A binder for this site on a bacterial DUF5615 domain-containing protein has a mixed chemical problem to solve. A helix presents two aromatic rings beside a polar asparagine, while nearby loops and a strand offer small nonpolar patches, backbone hydrogen-bonding groups and charges of both signs. Our binder is a nanobody, and each chain is numbered sequentially rather than by an antibody scheme. Every structure and binding effect here comes from computation, not measurement.

Target: MRVLLDECVTRHLKREFIGQEVHTVEEAGLKGLQNGRLLQAASGKYDVLVTVDQNVRYQQNFNATTIAVIILKARRSTYPLLKPLMPKVLALIARMKPGEVVVVD

Starting nanobody: QVKLEESGGGLVQAGRSLRLSCAASEHLSSLAAMGWFRQAPGKERESVAVIILELDYTMYADSVKGRFTISRDNAKKTLYLQMNSLKPEDTAVYYCAAKKDLRKLFDSWGQGTQVTVSS

Structure prediction before any mutation:
């Protein structure tokens, strides 16, 4: 799958996405877009947005775009705290449907 | 899935108002979200307004903020869109949509009602 890492997700997490094409928002040229515009611009180019921003679910409900959303829930958005979530994330990527929103904790 | 039927569309002069109605086949408490979407000729369908029903939380497209208001009447099982200060750019087929699960895409859709705004 084509994976987009939201701006607040550490780029060090990229190496954990085994078998996926992964870009940061900066690498995709989408830096600075608000969540709704990010979802619209990324849809059709990426299959999954990975974020730590819980409010993205409201923007996806409004925009109703086909990009799926994984929200990582941790005390802080740091590599050591996010890495343990990756087995669940990879399992989800294998089976997520278009537009689906899932919280991983 | 929920049956949805839109009404209230028509031809109207710019600057005027219309109210769209969407009748649902179920009580709105069984739904997680409802919304209004529109599609102009040659364009992709776009979101106009969405309400998360349990939270009474409303969201609007920037192009309609301050002019359009989404609301509901639970007793009538009806969703509304009050459209004030209409512009020719608002011309589209308007669709009502609903879903029972906030985690998924909208899966119940009306047939649409045409709104045409003349200058």
């Amino acid at each position: 799958m084509r994976v987009l890492l939201d701006e607040c997700v550490t780029r060090h997490l990229k190496r954990e996405f085994i078998g996926q094409e992964v870009h940061t928002v900066e690498e995709a040229g989408l830096k600075g877009l608000q969540n709704g515009r990010l979802l619209q611009a990324a849809s059709g180019k990426y299959d999954v947005l990975v974020t730590v921003d819980q409010n993205v679910r409201y923007q996806q409900n409004f925009n109703a775009t086909t990009i799926a959303v994984i929200i990582l829930k941790a005390r802080r958005s740091t590599y050591p705290l996010l890495k343990p979530l990756m087995p669940k994330v990879l399992a989800l990527i294998a089976r997520m449907k278009p537009g689906e929103v899932v919280v991983v904790d | 899935q929920v049956k949805l039927e839109e009404s209230g569309g028509g031809l109207v002069q710019a600057g005027r108002s219309l109210r769209l109605s969407c009748a649902a086949s179920e009580h709105l408490s069984s739904l997680a979200a409802m919304g209004w979407f529109r599609q102009a000729p040659g364009k992709e369908r776009e979101s106009v307004a969405v309400i998360i029903l349990e939270l009474d939380y409303t969201m609007y497209a920037d192009s309609v903020k301050g002019r359009f208001t989404i609301s509901r009447d639970n007793a009538k099982k009806t969703l509304y869109l009050q459209m004030n200060s209409l512009k020719p750019e608002d011309t589209a087929v308007y669709y009502c949509a609903a879903k029972k699960d906030l985690r998924k895409l909208f899966d119940s859709w009306g047939q649409g009602t045409q709104v045409t705004v003349s200058s």

At the start, the binder's CDR2 meets the aromatic rings: Ile52 and Tyr57 lie against target Tyr58, Val50 against Phe62, and Met59 against both. Framework residue Ser47 hydrogen-bonds to the backbone of target Phe62, and framework Phe37 touches target Ala64. CDR3 reaches from target Asn61 across to Val101. Each step modifies the current lead, initially this design, and is compared with it.

## Step 1: Lys100Glu

Honestly, the Lys100Glu mutant looks like a step backward in the prediction. Neither side chain at this CDR3 position keeps a steady contact with the target, so contacts do not explain the result. Reversing the charge may affect the loop indirectly. Lys100 stays.

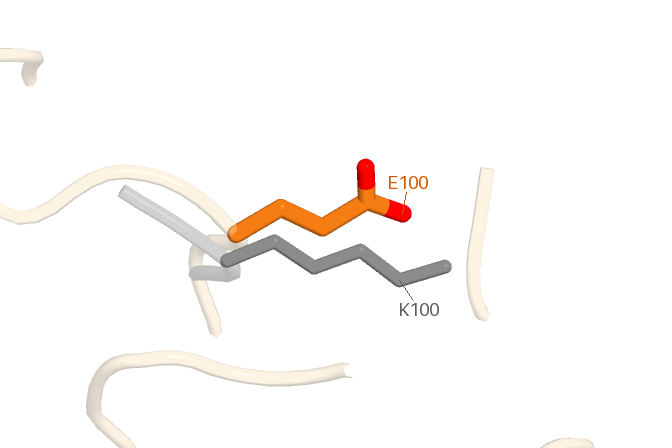
Lys100Glu, with no target residue near enough to draw; close-ups show the old side chain in gray, the new in orange and target residues in blue. Each close-up shows one of several predicted models, with close polar atoms joined by dashes; some don't hold up in repeat predictions, and the text doesn't count them.

## Step 2: Leu102Ile and Leu105Tyr

When Leu102Ile and Leu105Tyr are modeled together in CDR3, the complex is greatly destabilized, and no reliable binding arrangement emerges. In the lead, Leu102 touches target Asn61 and hydrogen-bonds to it through its own backbone, while Leu105 covers target Ala64, Pro98 and Gly99. Isoleucine branches closer to the backbone, and tyrosine adds a large ring. Either could spoil the fit, and we keep both leucines.

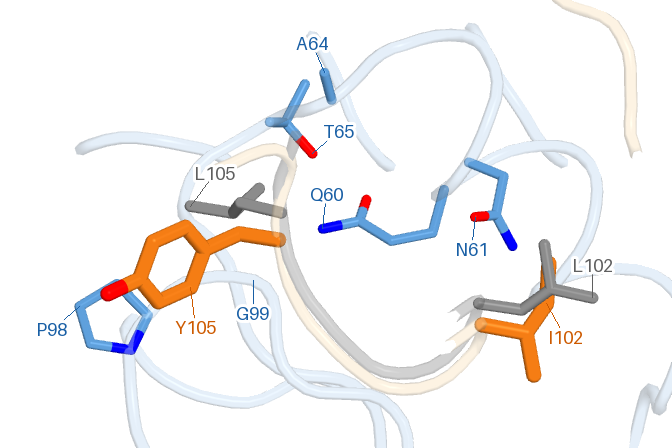
Leu102Ile and Leu105Tyr near target Asn61, Ala64, Pro98 and Gly99.

## Step 3: Val50Thr and Lys104Arg

The binder with Val50Thr and Lys104Arg is predicted to outbind the current lead. In CDR2, threonine retains valine's contact with target Phe62 while exchanging a methyl for a hydroxyl. In CDR3, Lys104 has no steady partner, but Arg104 forms a salt bridge with target Glu100, albeit close to the like charge of target Lys97.

Elsewhere, binder Leu102 loses both its interactions with target Asn61, and binder Phe106 shifts from Ala64 to Asn61. The salt bridge is a tempting explanation, but this comparison cannot divide the credit. Both mutations enter the lead.

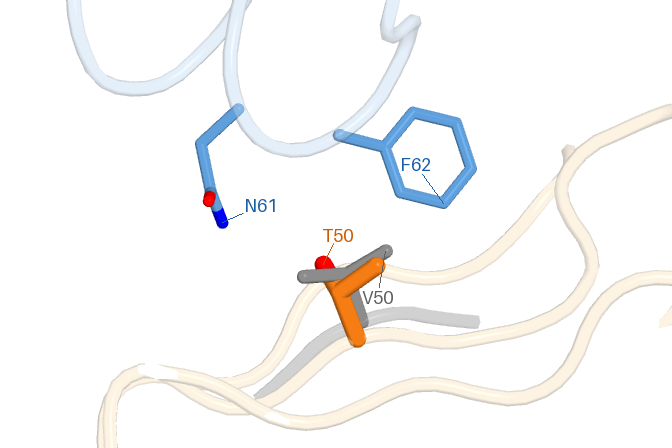
Val50Thr beside target Asn61 and Phe62.

## Step 4: Leu105Thr

Honestly, the Leu105Thr mutant looks like a setback for predicted binding. In the current lead, this CDR3 leucine touches target Ala64 and Gly99, whereas threonine reaches only Gly99. Binder Phe106 picks up Ala64, apparently without making up the loss. The shorter, more polar side chain probably covers this nonpolar patch less well, and Leu105 remains.

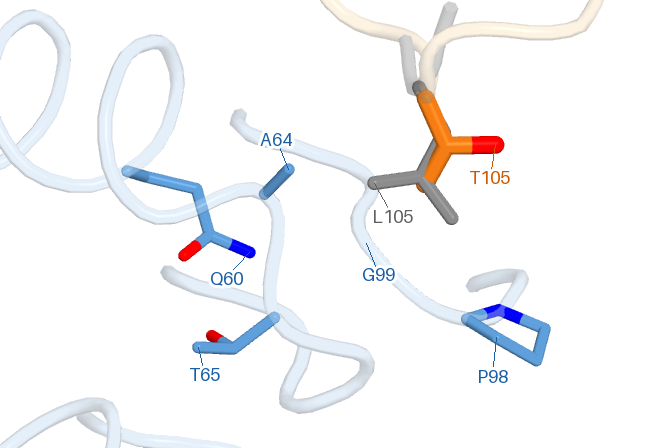
Leu105Thr near target Ala64, Pro98 and Gly99.

## Step 5: Phe106Leu

When Phe106Leu is modeled, the complex is strongly destabilized. The CDR3 phenylalanine rests against target Asn61, but the leucine variant has no dependable placement on the target. Leucine is still hydrophobic, which suggests that the ring's size or flat face matters. We keep Phe106.

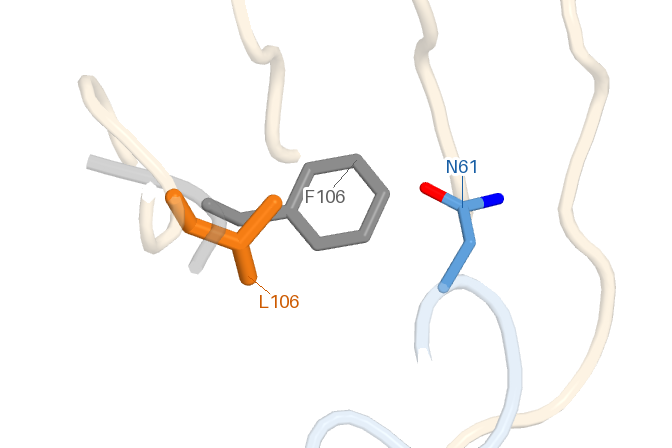
Phe106Leu, overlaid on the lead's pose, beside target Asn61.

## Step 6: Thr50Val and Met59Ser

The binder with Thr50Val and Met59Ser is predicted to underperform the current lead by a wide margin. Position 50 touches target Phe62 either way. Met59 spans target Tyr58 and Phe62, while serine retains only Phe62, and binder Phe106 moves from target Asn61 to Ala64. A long, flexible methionine suits a pair of rings, so shortening it is a plausible cause, though two residues change here. Neither mutation is kept.

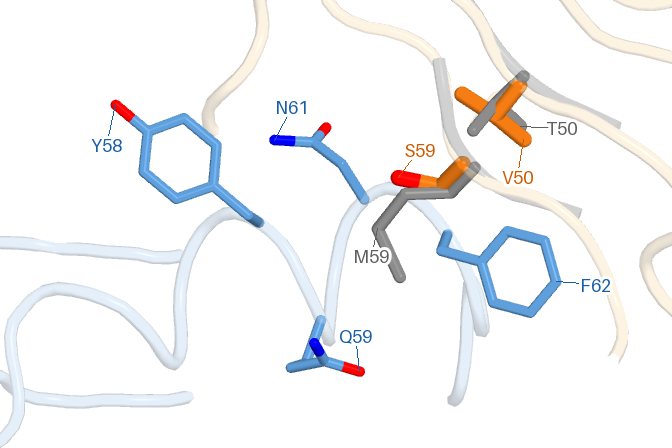
Thr50Val and Met59Ser near target Tyr58, Asn61 and Phe62.

## Step 7: Phe106Asn

Honestly, the Phe106Asn mutant looks like a large step backward in the model. Where phenylalanine leans on target Asn61, asparagine yields no trustworthy complex. An amide could in principle hydrogen-bond to another amide, yet it does not rescue this CDR3 position. With leucine also faring badly, a broad aromatic surface seems preferred, and Phe106 stays.

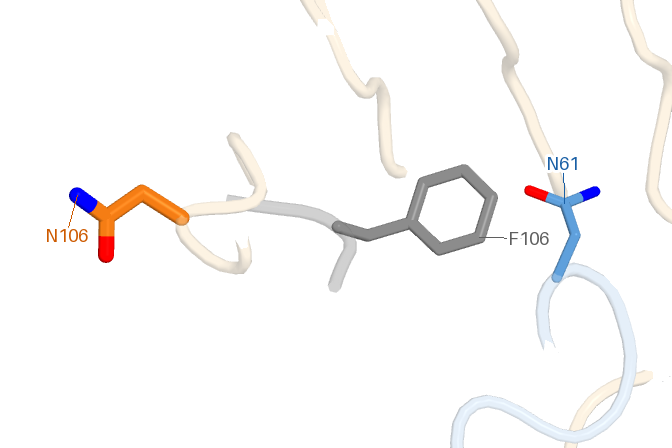
Phe106Asn, overlaid on the lead's pose, next to target Asn61.

## Step 8: Thr50Val

When Thr50Val is modeled alone, the complex is destabilized. Both side chains touch target Phe62. With valine, binder Leu55 gains a contact with target Tyr58 and binder Leu102 regains its backbone hydrogen bond to Asn61, but Phe106 loses Asn61. Notice that added contacts need not mean a better design.

This comparison shows that Thr50 contributes in its own right, although the contacts do not reveal what its hydroxyl does. The milder penalty also suggests that Met59Ser adds to the damage in step 6. We retain Thr50.

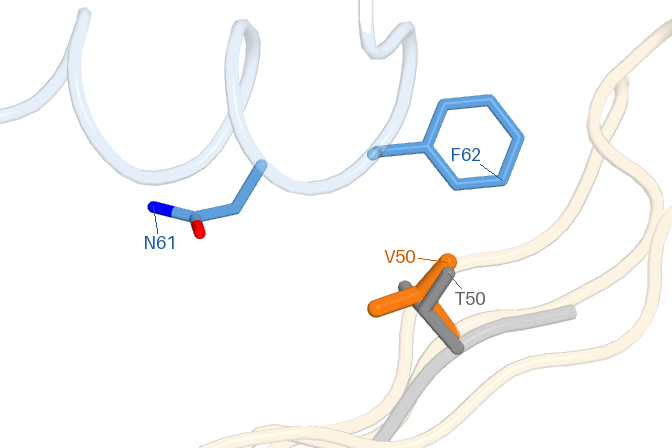
Thr50Val alongside target Asn61 and Phe62.

## Step 9: Ile52Leu

The binder with Ile52Leu is expected to fall far short of the current lead. Both isomers contact target Tyr58 from CDR2, and the visible loss lies elsewhere, between binder Phe106 and target Asn61. That hardly explains so large a drop. Moving the side chain's branch point may alter how the binder sits on the helix. Ile52 stays.

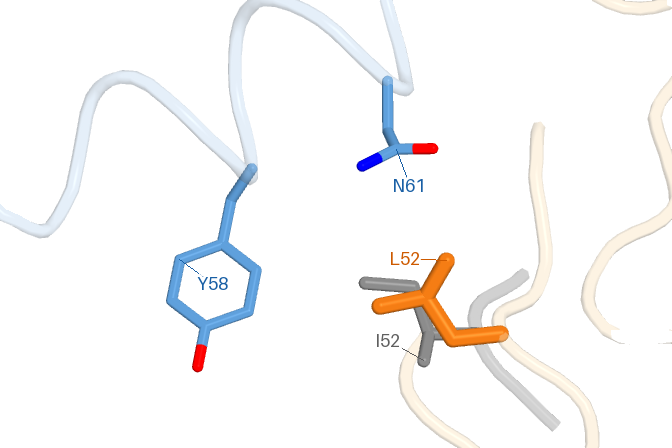
Ile52Leu near target Tyr58 and Asn61.

## Step 10: Arg103Trp

Honestly, the Arg103Trp mutant looks like a major loss in the prediction. Arg103, in CDR3, forms a backbone-to-backbone hydrogen bond with Val101 of the target strand. With tryptophan, the model finds no convincing way to dock the binder. A bulky, rigid ring may keep the two backbones apart where flexible arginine can bend aside. The lead is unchanged.

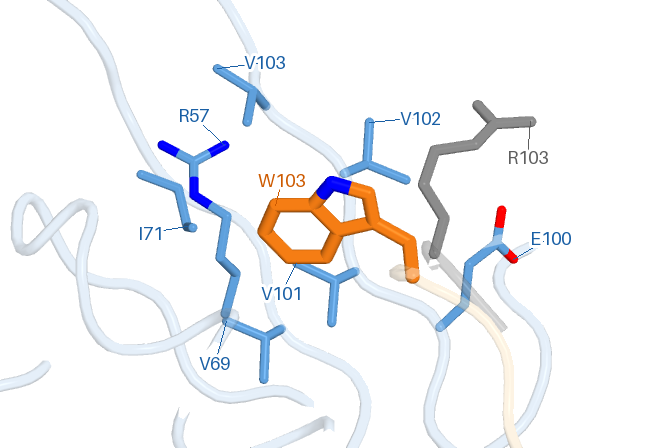
Arg103Trp, overlaid on the lead's pose, among target residues including Arg57, Glu100 and Val101.

## Step 11: Ile52Asn

When Ile52Asn is modeled, the complex is severely destabilized, with no reliable pose remaining. Isoleucine gives target Tyr58 a nonpolar partner, and a polar amide is probably a poor substitute. Since leucine also does badly, shape seems to matter as well as hydrophobicity. We keep Ile52.

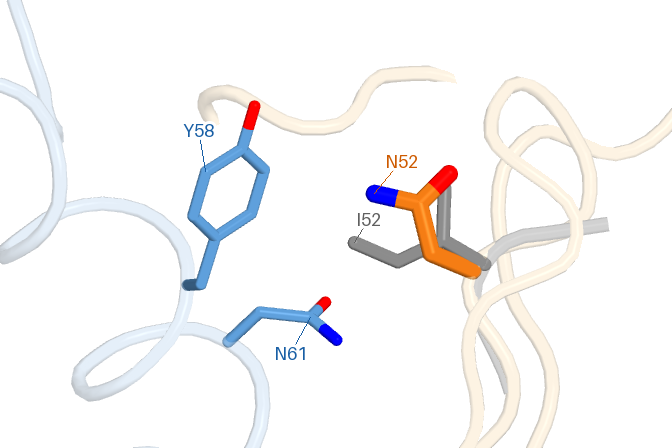
Ile52Asn, overlaid on the lead's pose, beside target Tyr58 and Asn61.

## Step 12: Arg103Asn

The binder with Arg103Asn is predicted to outbind the current lead. Asparagine preserves the backbone hydrogen bond to target Val101 and also nestles against that residue. Its CDR3 neighbors gain close contacts too, Leu102 with target Asn61 and Arg104 with target Glu100. A compact side chain may let the loop settle closer, and removing a positive charge near target Arg57 could help. Asn103 joins Thr50 and Arg104 in the lead.

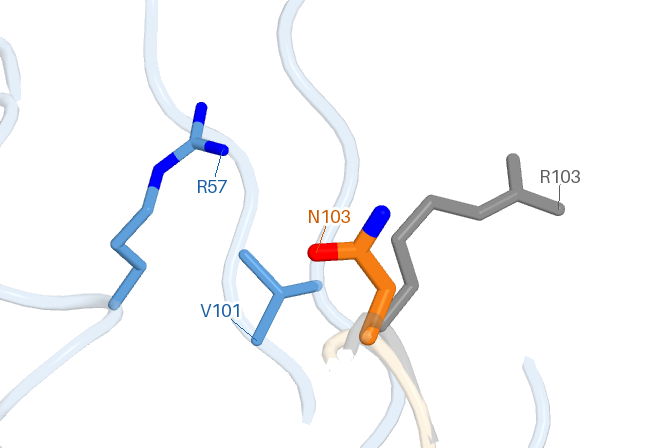
Arg103Asn near target Arg57 and Val101.

## Step 13: Thr50Val and Met59Ser with Asn103

Honestly, the Thr50Val and Met59Ser double mutant looks like a big step backward when computed on this lead. Both positions still touch target Phe62, but serine again lacks methionine's contact with Tyr58. Binder Ile52 gains target Asn61, while Leu102 and Phe106 both lose it. Asn103 apparently cannot offset these CDR2 changes, and we keep neither.

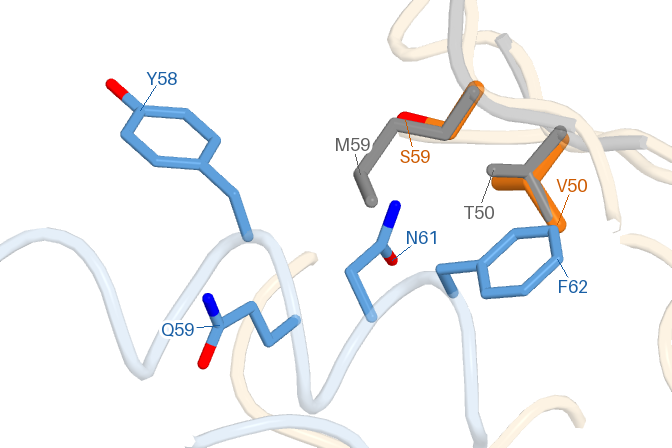
Thr50Val and Met59Ser beside target Tyr58, Asn61 and Phe62.

## Step 14: Asn103Phe

When Asn103Phe is modeled, the complex is sharply destabilized. Asparagine both touches target Val101 and bonds to its backbone, whereas phenylalanine leaves the binder's position uncertain. Two aromatics now fare badly here, while long, flexible arginine is tolerated, pointing to rigid bulk as the likely problem. Asn103 remains.

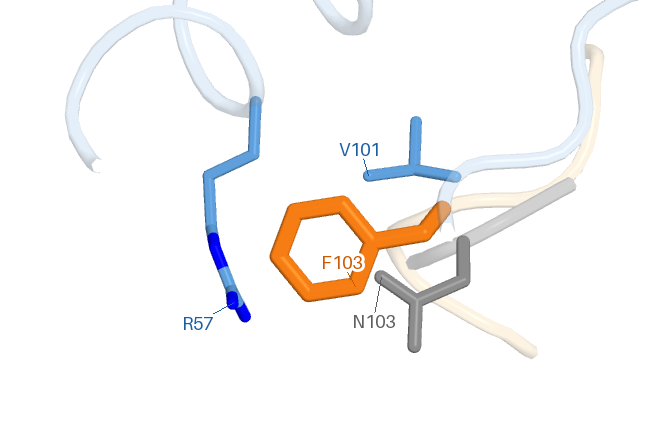
Asn103Phe, overlaid on the lead's pose, near target Arg57 and Val101.

## Step 15: Ile52Gly

The binder with Ile52Gly is predicted to underperform the current lead badly, and it has no well-defined complex. Glycine removes the side chain that meets target Tyr58 and may also loosen CDR2. Together with the leucine and asparagine results, this suggests a demand for isoleucine's particular nonpolar shape. Ile52 stays.

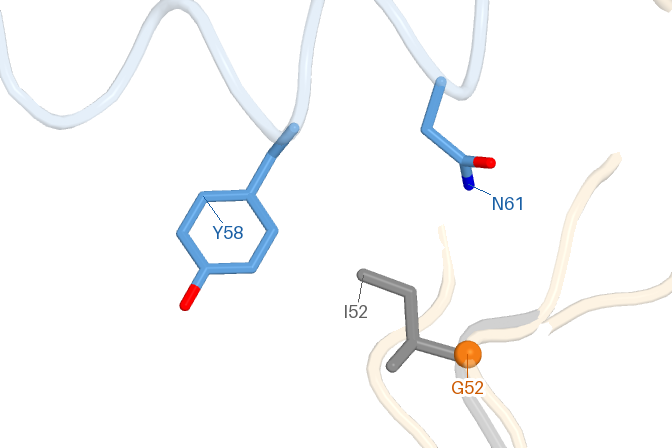
Ile52Gly, overlaid on the lead's pose, next to target Tyr58 and Asn61.

## Step 16: Arg104Lys

Honestly, the Arg104Lys mutant looks like a serious setback in the prediction. Arg104 lies against target Glu100, near Lys97, but lysine gives no credible docking despite carrying the same charge. Arginine's broad guanidinium group may engage the glutamate better. The starting design does dock with Lys104, so the size of this penalty probably depends on the other mutations present. We keep Arg104.

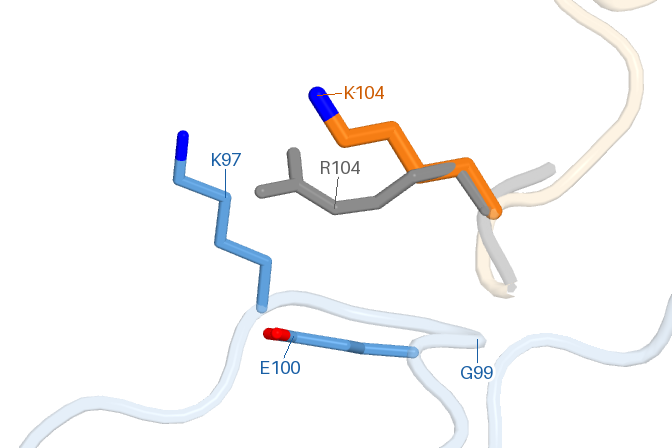
Arg104Lys, overlaid on the lead's pose, near target Lys97, Gly99 and Glu100.

## What this target asks of a binder

The best design overall is the lead from step 12, carrying Val50Thr, Arg103Asn and Lys104Arg. It is predicted to bind better than the start, and its interface is modeled with confidence.

Final nanobody: QVKLEESGGGLVQAGRSLRLSCAASEHLSSLAAMGWFRQAPGKERESVATIILELDYTMYADSVKGRFTISRDNAKKTLYLQMNSLKPEDTAVYYCAAKKDLNRLFDSWGQGTQVTVSS

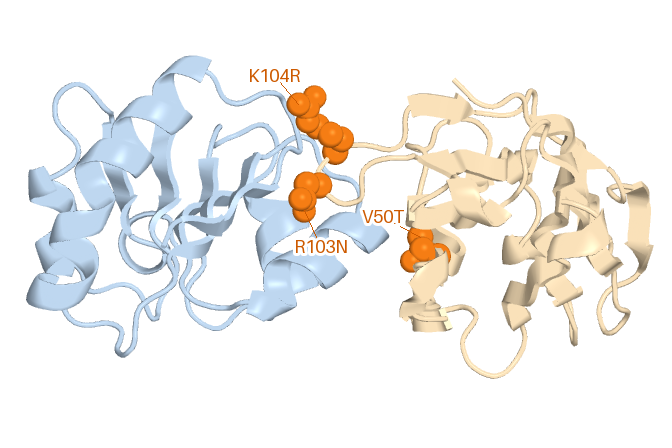
The final complex, with the target pale blue, the binder pale orange and the side chains that differ from the start as orange spheres.

Against the target's Tyr58 and Phe62, the predictions favor a closely fitted CDR2: branched, nonpolar isoleucine at 52, threonine over valine at 50, and probably long methionine at 59. Binder Phe37, Ser47, Tyr57 and Lys99, which hydrogen-bonds to target Asn61, also contribute contacts but remain untested.

In CDR3, they favor compact asparagine at 103 beside the backbone bond to target Val101, and arginine at 104 against target Glu100. They also favor leucine at 105 over target Ala64, Pro98 and Gly99, and an aromatic ring at 106 against target Asn61 and Ala64. Binder Leu102 touches Asn61 too, but is never varied alone.

The predictions argue against aromatics at binder position 103, glutamate at 100, and smaller or more polar side chains at 52, 105 and 106. They also warn against trusting conservative swaps, since leucine for Ile52 and lysine for Arg104 both carry large computed penalties.